Designing a minibinder for a bacterial CENP-V/GFA domain-containing protein

Target sequence: MIAATCHCGAVRVEVPRKPRSLTNCNCSICRRYGTLWAYYKASEVRVSAAPGATSDYAWGDRRLRFVRCNICACITHWEHILPAASSRVGVNARNFEPESLGPVRIRLLDGASTWKYLG

Starting binder: PPPLSAAELQRLFQEIVEAGEGAASEEMYRRLDELIELVKQSNLSEEEKDDFLNMFGHFLIQARHQQ

The two are predicted to dock like this:
């Protein structure tokens, strides 16, 4: 498992392998958070935090929530509010130590408009 | 029927994206669930399937969120 932590360490997110690429989404929420997403199946991600250590934000139809640390405010991941077996999780890759990931391609996702990868 | 190509799957997703929001949200989610199954049944590479499934999951952030 490879681990990402918020800045203060209260929230730890573990994934089974390095991501093939990171996604830079330009939608209004993602660009404000400044996150780069590493995607995994929900079953592959382990989040460790004490009860009450996190808060979330959900917009629109409230199908997906962005999770943040209550102490340092780092966005840790997004997840589905009503998950299914095929549900995905976006892990904020900025929370990995850079040496844990090494070089990794960053792909642009036009989440503001077309929902297509650019380039 | 034959498995859909990446281009056909992308086009189906674009129809969902273009259909918009509001009261049609339940139809949108049903169509998205169907599209998830079509991706899983396709002959696409694992990377291509992951691209679609990750994007579909991420799209739910957006249900009604545009730039």

All structures and binding effects described here are computed predictions, not measurements.

1. What does changing binder Phe13 to Val, Leu53 to Trp, Leu60 to Asp and Gln66 to Trp do to binding? In the starting design, our first reference, Phe13 touches target Trp115, Leu53 target Arg88, and Leu60 target Arg63 and Leu64; Gln66 has no steady partner. Result: It greatly impairs predicted binding. No reliable pose emerges, so contacts cannot explain the loss.

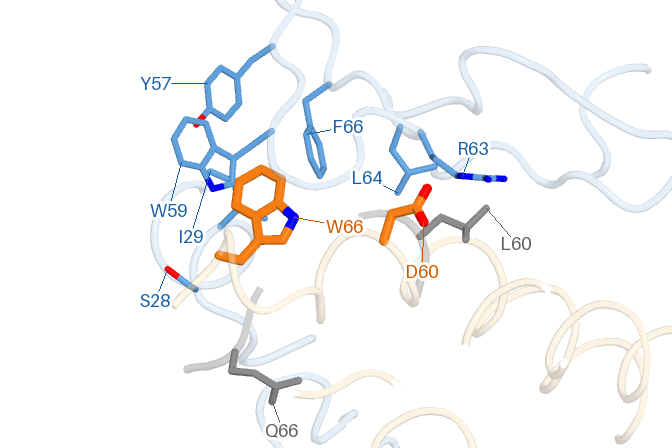
Binder Leu60 to Asp and Gln66 to Trp (old side chains gray, new orange), with target Trp59, Arg63 and Leu64 in blue. Only one of the repeated predictions is pictured each time, with dashes for its possible hydrogen bonds; only those that persist from model to model count as bonds in the text.

2. Should we expect binder Asp51 to Ser and Met55 to Ala to leave binding intact? Asp51 forms a salt bridge with target Arg107, and Met55 rests against target Leu109 and Trp115. Result: Predicted binding changes for the worse. Ser51 hydrogen-bonds to target Arg107, while Ala55 hardly reaches its hydrophobic partners. The lost charge pair or the thinner packing may be responsible.

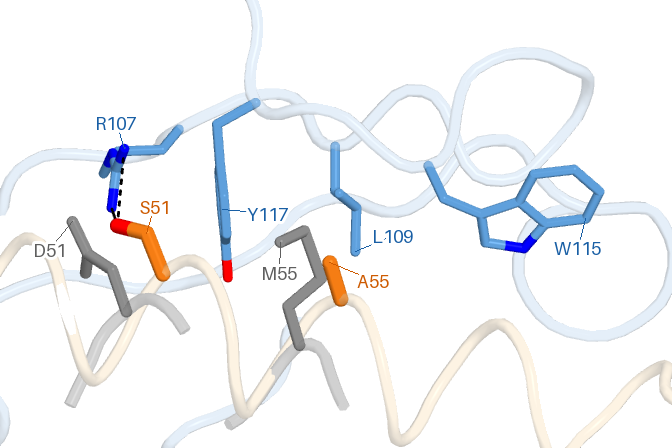
Binder Asp51 to Ser and Met55 to Ala, with target Arg107, Leu109 and Trp115.

3. Is changing binder Ile36 to Tyr, Lys40 to Glu, Phe59 to Val and Gln67 to Val enhancing, neutral or detrimental? Ile36 and Lys40 graze target Ser86, Phe59 meets target Trp115, and Gln67 has no lasting contact. Result: Strongly detrimental to predicted affinity. Tyr36 hydrogen-bonds to the target Ser86 backbone and Glu40 pairs with target Arg88. Val59 still meets target Trp115, but binder His58 loses target Trp78 and Trp115, which may outweigh the polar gains.

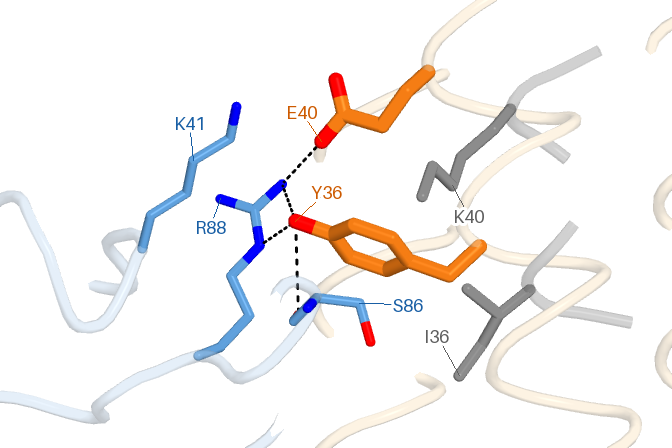
Binder Ile36 to Tyr and Lys40 to Glu, with target Ser86 and Arg88.

4. What does changing binder Ser25 to Pro, Glu26 to Tyr, Leu53 to Met and His58 to Asn do? The first three contact target Asp61, Arg63 and Arg88, respectively; His58 nestles among target Cys25, Trp37, Tyr39, Trp78 and Trp115. Result: It impairs modelled binding. Met53 keeps its partner, but Pro25 and Tyr26 give up polar bonds. Asn58 hydrogen-bonds to target Tyr39 and Trp78 yet loses Cys25 and Trp37, perhaps filling this aromatic pocket less well.

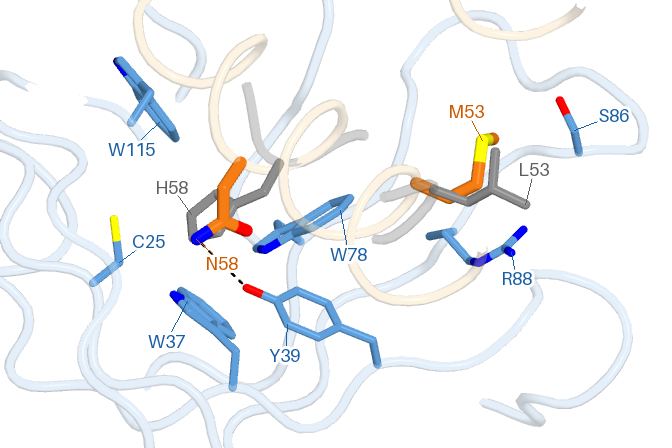
Binder His58 to Asn and Leu53 to Met, with target Trp37, Tyr39, Trp78 and Arg88.

5. Should binder Ser25 to Ala and Glu47 to Asp change binding? Ser25, in a loop, hydrogen-bonds to target Asp61, and Glu47 lies against target Arg20. Result: Predicted binding stays about the same, and the reference stands. Ala25 drops the hydrogen bond. Binder Asp47 and Asp51 gain salt bridges to target Arg20 as binder Asp50 loses one, so the changes may cancel.

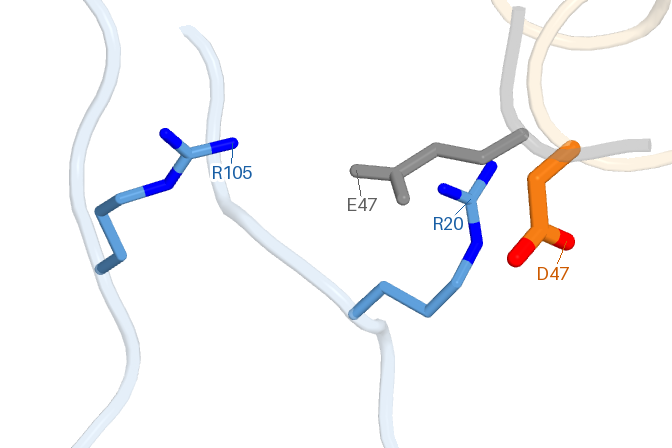
Binder Glu47 to Asp, with target Arg20 and Arg105.

6. How would you classify binder Ser25 to Arg, His58 to Glu, Phe59 to Gln and Gln62 to Phe? Ser25 bonds to target Asp61, the others all touch target Trp115, and Gln62 also bonds to the target Gly111 backbone. Result: Strongly detrimental to computed affinity. Arg25 pairs with target Asp61, but the pose shifts and Glu58 retains only target Tyr39 of the old pocket contacts. A carboxylate probably suits those aromatic surroundings poorly.

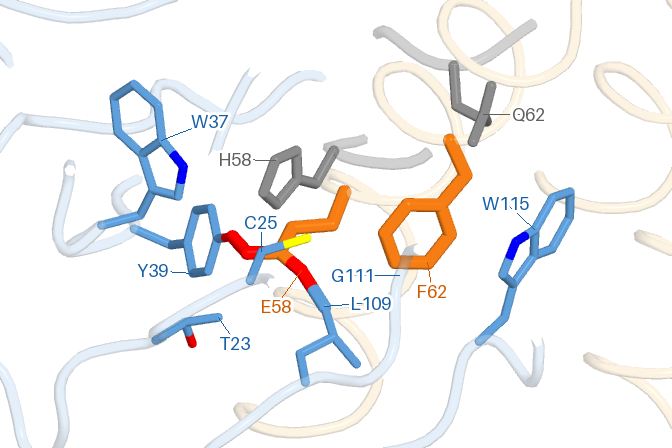
Binder His58 to Glu and Gln62 to Phe, with target Tyr39, Gly111 and Trp115.

7. What does changing binder Val17 to Ile, Met55 to Tyr, Phe59 to Trp and Ile61 to Phe do? The first three gather around target Trp115, while Ile61 meets target Leu64 and Phe66. Result: It severely impairs predicted binding. The binder cannot be placed confidently. All four side chains grow, so crowding is plausible, though no contacts confirm it.

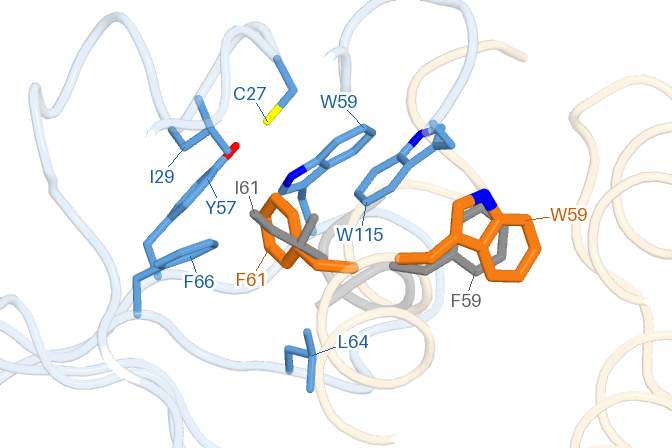
Binder Ile61 to Phe and Phe59 to Trp, with target Leu64, Phe66 and Trp115.

8. Should we expect binder Gln62 to Asp and His65 to Gly to leave binding intact? In the terminal loop, Gln62 contacts target Gly111 and Trp115, and His65 has no steady partner. Result: Modelled binding is essentially intact, and the reference stays. Asp62 hydrogen-bonds to target Trp59, which Gly65 brushes, possibly making up for the lost contacts.

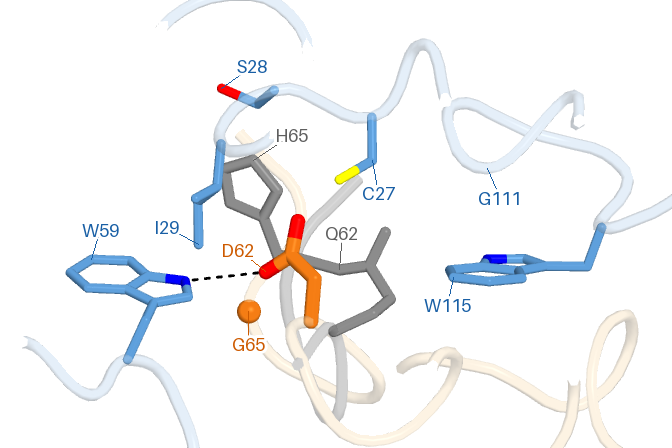
Binder Gln62 to Asp and His65 to Gly, with target Trp59, Gly111 and Trp115.

9. Is changing binder Met55 to Leu and Gly57 to Ser enhancing, neutral or detrimental? In the third helix, Met55 touches target Leu109 and Trp115, while Gly57 scarcely reaches target Leu64, Trp78 and His80. Result: Enhancing for predicted affinity; this variant becomes the reference. Leu55 keeps both partners. Ser57 fits against target Trp78, His80 and Arg88, hydrogen-bonding to His80 and the Arg88 backbone. Filling that space may help, although neither substitution is tested alone.

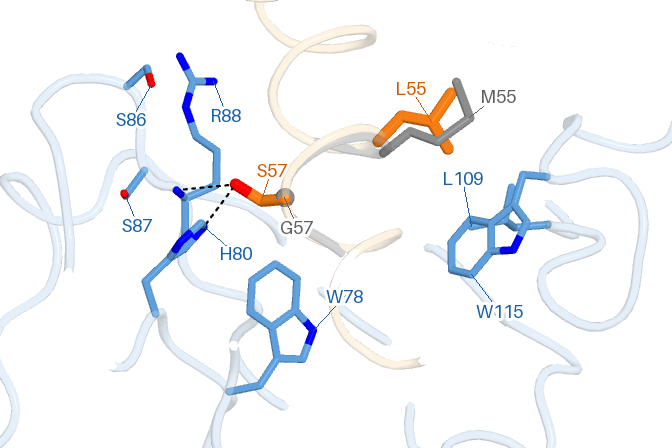
Binder Gly57 to Ser and Met55 to Leu, with target Trp78, His80, Arg88 and Leu109.

10. What does changing binder Glu26, Glu47, Asn54 and Gln66 each to Asp do? Glu47 now pairs with target Arg20, Asn54 touches target Tyr39 and hydrogen-bonds to target Arg88, and the other two lack steady contacts. Result: It enhances predicted binding, and all four substitutions join the reference. Asp54 forms a salt bridge with target Arg88, Asp47 adds a bond from its backbone to target Arg20, and Asp26 and Asp66 remain free. Added negative charge likely complements these arginines.

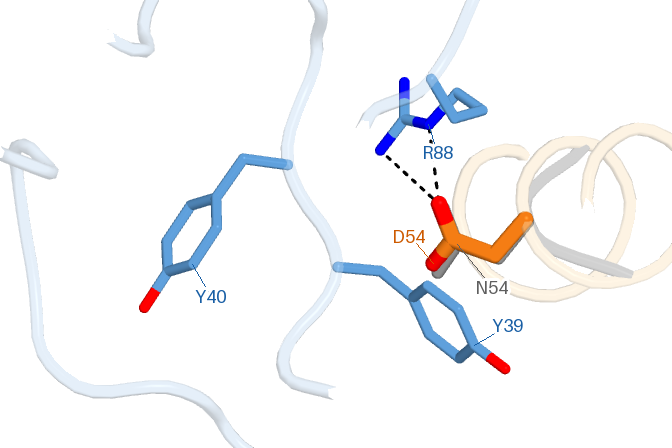
Binder Asn54 to Asp, with target Tyr39, Tyr40 and Arg88.

11. Should binder Phe13 to Leu, Ala24 to Gln, Asp50 to Glu and Ala63 to Met change binding? Phe13 touches target Trp115 and Asp50 pairs with target Arg88; Ala24 skims target Asp61, with which Ala63 shares a backbone hydrogen bond. Result: Computed binding changes much for the worse. Met63 keeps its bond, Gln24 lacks a partner, Leu13 hardly reaches target Trp115, and Glu50 moves its salt bridge to target Arg20. Binder His58 also loses contacts, suggesting a looser core.

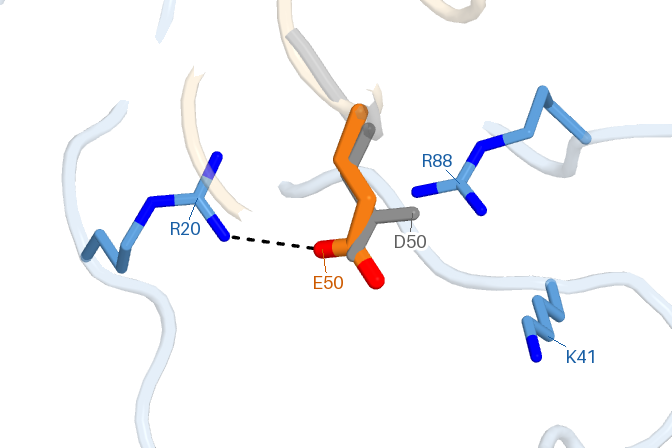
Binder Asp50 to Glu, with target Arg20, Lys41 and Arg88.

12. How would you classify binder Asp47 to Glu, Asp54 to Asn, Ser57 to Gly and Gln62 to Ala? The aspartates pair with target Arg20 and Arg88, Ser57 bonds to target His80, and Gln62 now bonds to the backbone of target Ser28 and Ile29. Result: Detrimental to predicted affinity. Glu47 keeps its salt bridge, but Asn54 trades one for a hydrogen bond, Gly57 makes only glancing contact, and Ala62 disengages. These losses probably add up.

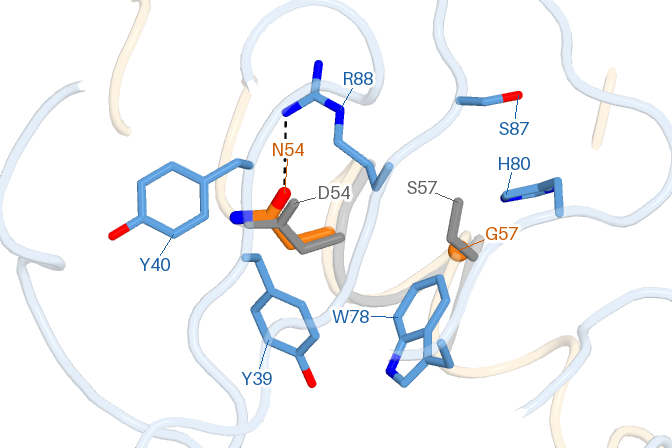
Binder Ser57 to Gly and Asp54 to Asn, with target Tyr39, His80 and Arg88.

13. What does changing binder Val17 to Thr, Asp54 to Ser, Ser57 to Ile and Ile61 to Val do? Their respective target partners include Trp115, Arg88, His80 and Phe66. Result: It greatly impairs modelled binding. Without a dependable pose, lost charge, reduced hydrophobic contact and crowding at binder position 57 are only guesses.

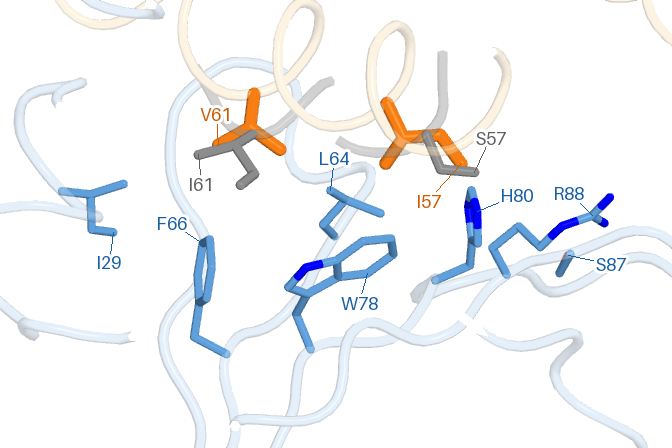
Binder Ser57 to Ile and Ile61 to Val, with target Phe66, Trp78 and His80.

14. Should we expect binder Tyr29 to Gln, Asp51 to Glu, Ser57 to Glu and Gln62 to Val to leave binding intact? Tyr29 contacts target Asp61 and Arg63, Asp51 target Arg20, Ser57 target Trp78, His80 and Arg88, and Gln62 the target region around Ile29. Result: Predicted binding is far worse. Gln29 and Glu51 make only faint contact, and Val62 loses the bonds to the target backbone. Glu57 keeps its partners, but binder His58 loses target Tyr39 and Leu109, perhaps displaced by its larger neighbor.

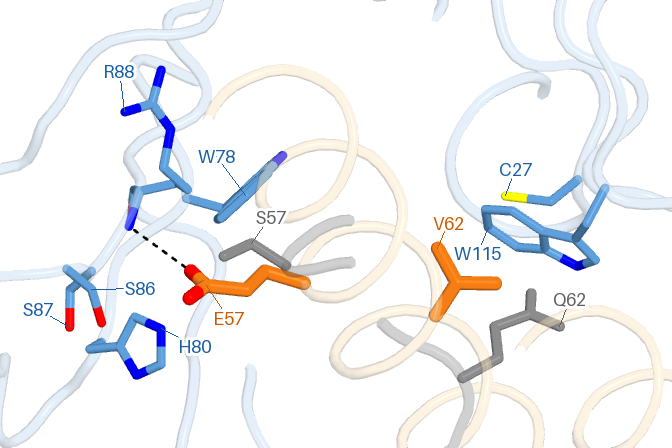
Binder Ser57 to Glu and Gln62 to Val, with target Cys27, His80 and Arg88.

15. Is changing binder Gln10 to Val and Gln14 to Glu enhancing, neutral or detrimental? In the first helix, Gln10 grazes target Trp115, while Gln14 touches target Lys116 and bonds to the target Thr114 backbone. Result: Roughly neutral for predicted affinity, so the reference is kept. Val10 has no steady contact, and Glu14 swaps the hydrogen bond for a salt bridge to target Lys116, apparently an even trade.

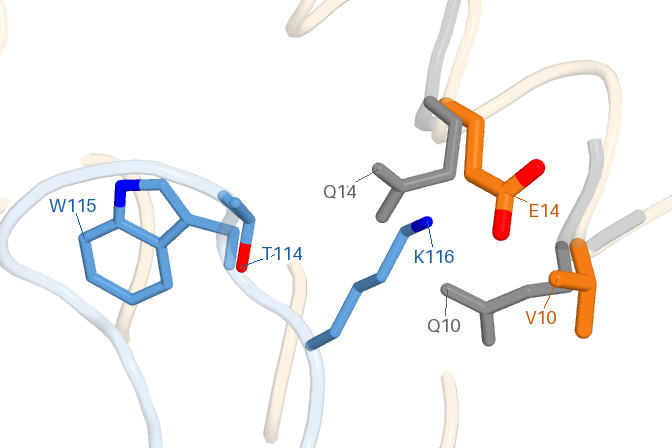
Binder Gln14 to Glu and Gln10 to Val, with target Thr114, Trp115 and Lys116.

16. What does changing binder Leu53 to Asp and His58 to Ile do? Leu53 lies against target Arg88, and His58 occupies the aromatic pocket, hydrogen-bonded to target Tyr39. Result: It sharply impairs computed binding. No trustworthy pose shows why. Isoleucine lacks histidine's ring and polar atoms, which may matter, but either substitution could be responsible.

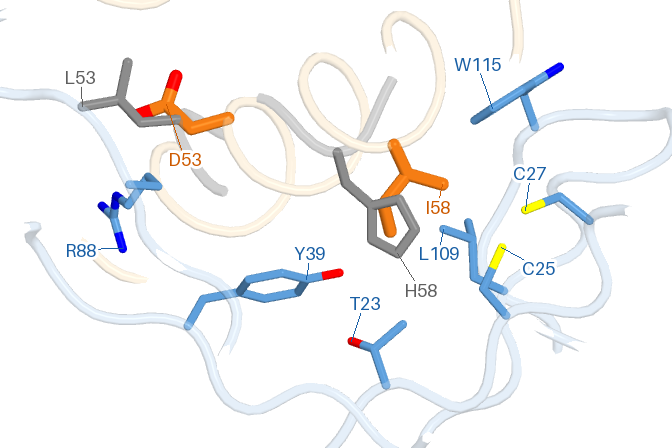
Binder His58 to Ile and Leu53 to Asp, with target Tyr39, Arg88 and Trp115.

The best design is variant 10, which has a confident modelled interface and is predicted to bind far better than the start. It carries Met55 to Leu, Gly57 to Ser, and Asp at binder positions 26, 47, 54 and 66.

Final binder: PPPLSAAELQRLFQEIVEAGEGAASDEMYRRLDELIELVKQSNLSEDEKDDFLDLFSHFLIQARHDQ

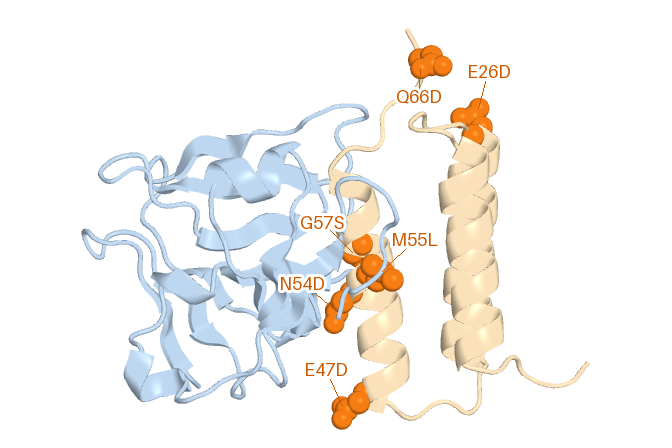
The final complex, with the target pale blue, the binder pale orange and side chains that differ from the start as orange spheres.

The predictions favor an interface carried by the binder's third helix, although each position's role is inferred from combined substitutions. They favor His58 in the target's aromatic pocket, a small hydrogen-bonding Ser57 beside target His80, and medium-sized aliphatic side chains at binder positions 55 and 61, against target Leu109 and Phe66, respectively. Aspartates at binder positions 47, 50, 51 and 54 suit target Arg20 and Arg88. Around this core, hydrophobic binder residues Phe13, Val17 and Phe59 cover target Trp115, binder Tyr29 and Leu60 meet target Arg63, and binder Gln62 hydrogen-bonds to the target backbone.

The predictions tolerate some change at binder positions 10, 14 and 25. They disfavor variants that replace binder His58, put a bulky residue at position 57, or markedly shrink or enlarge the hydrophobic side chains around target Trp115, even when new salt bridges form elsewhere.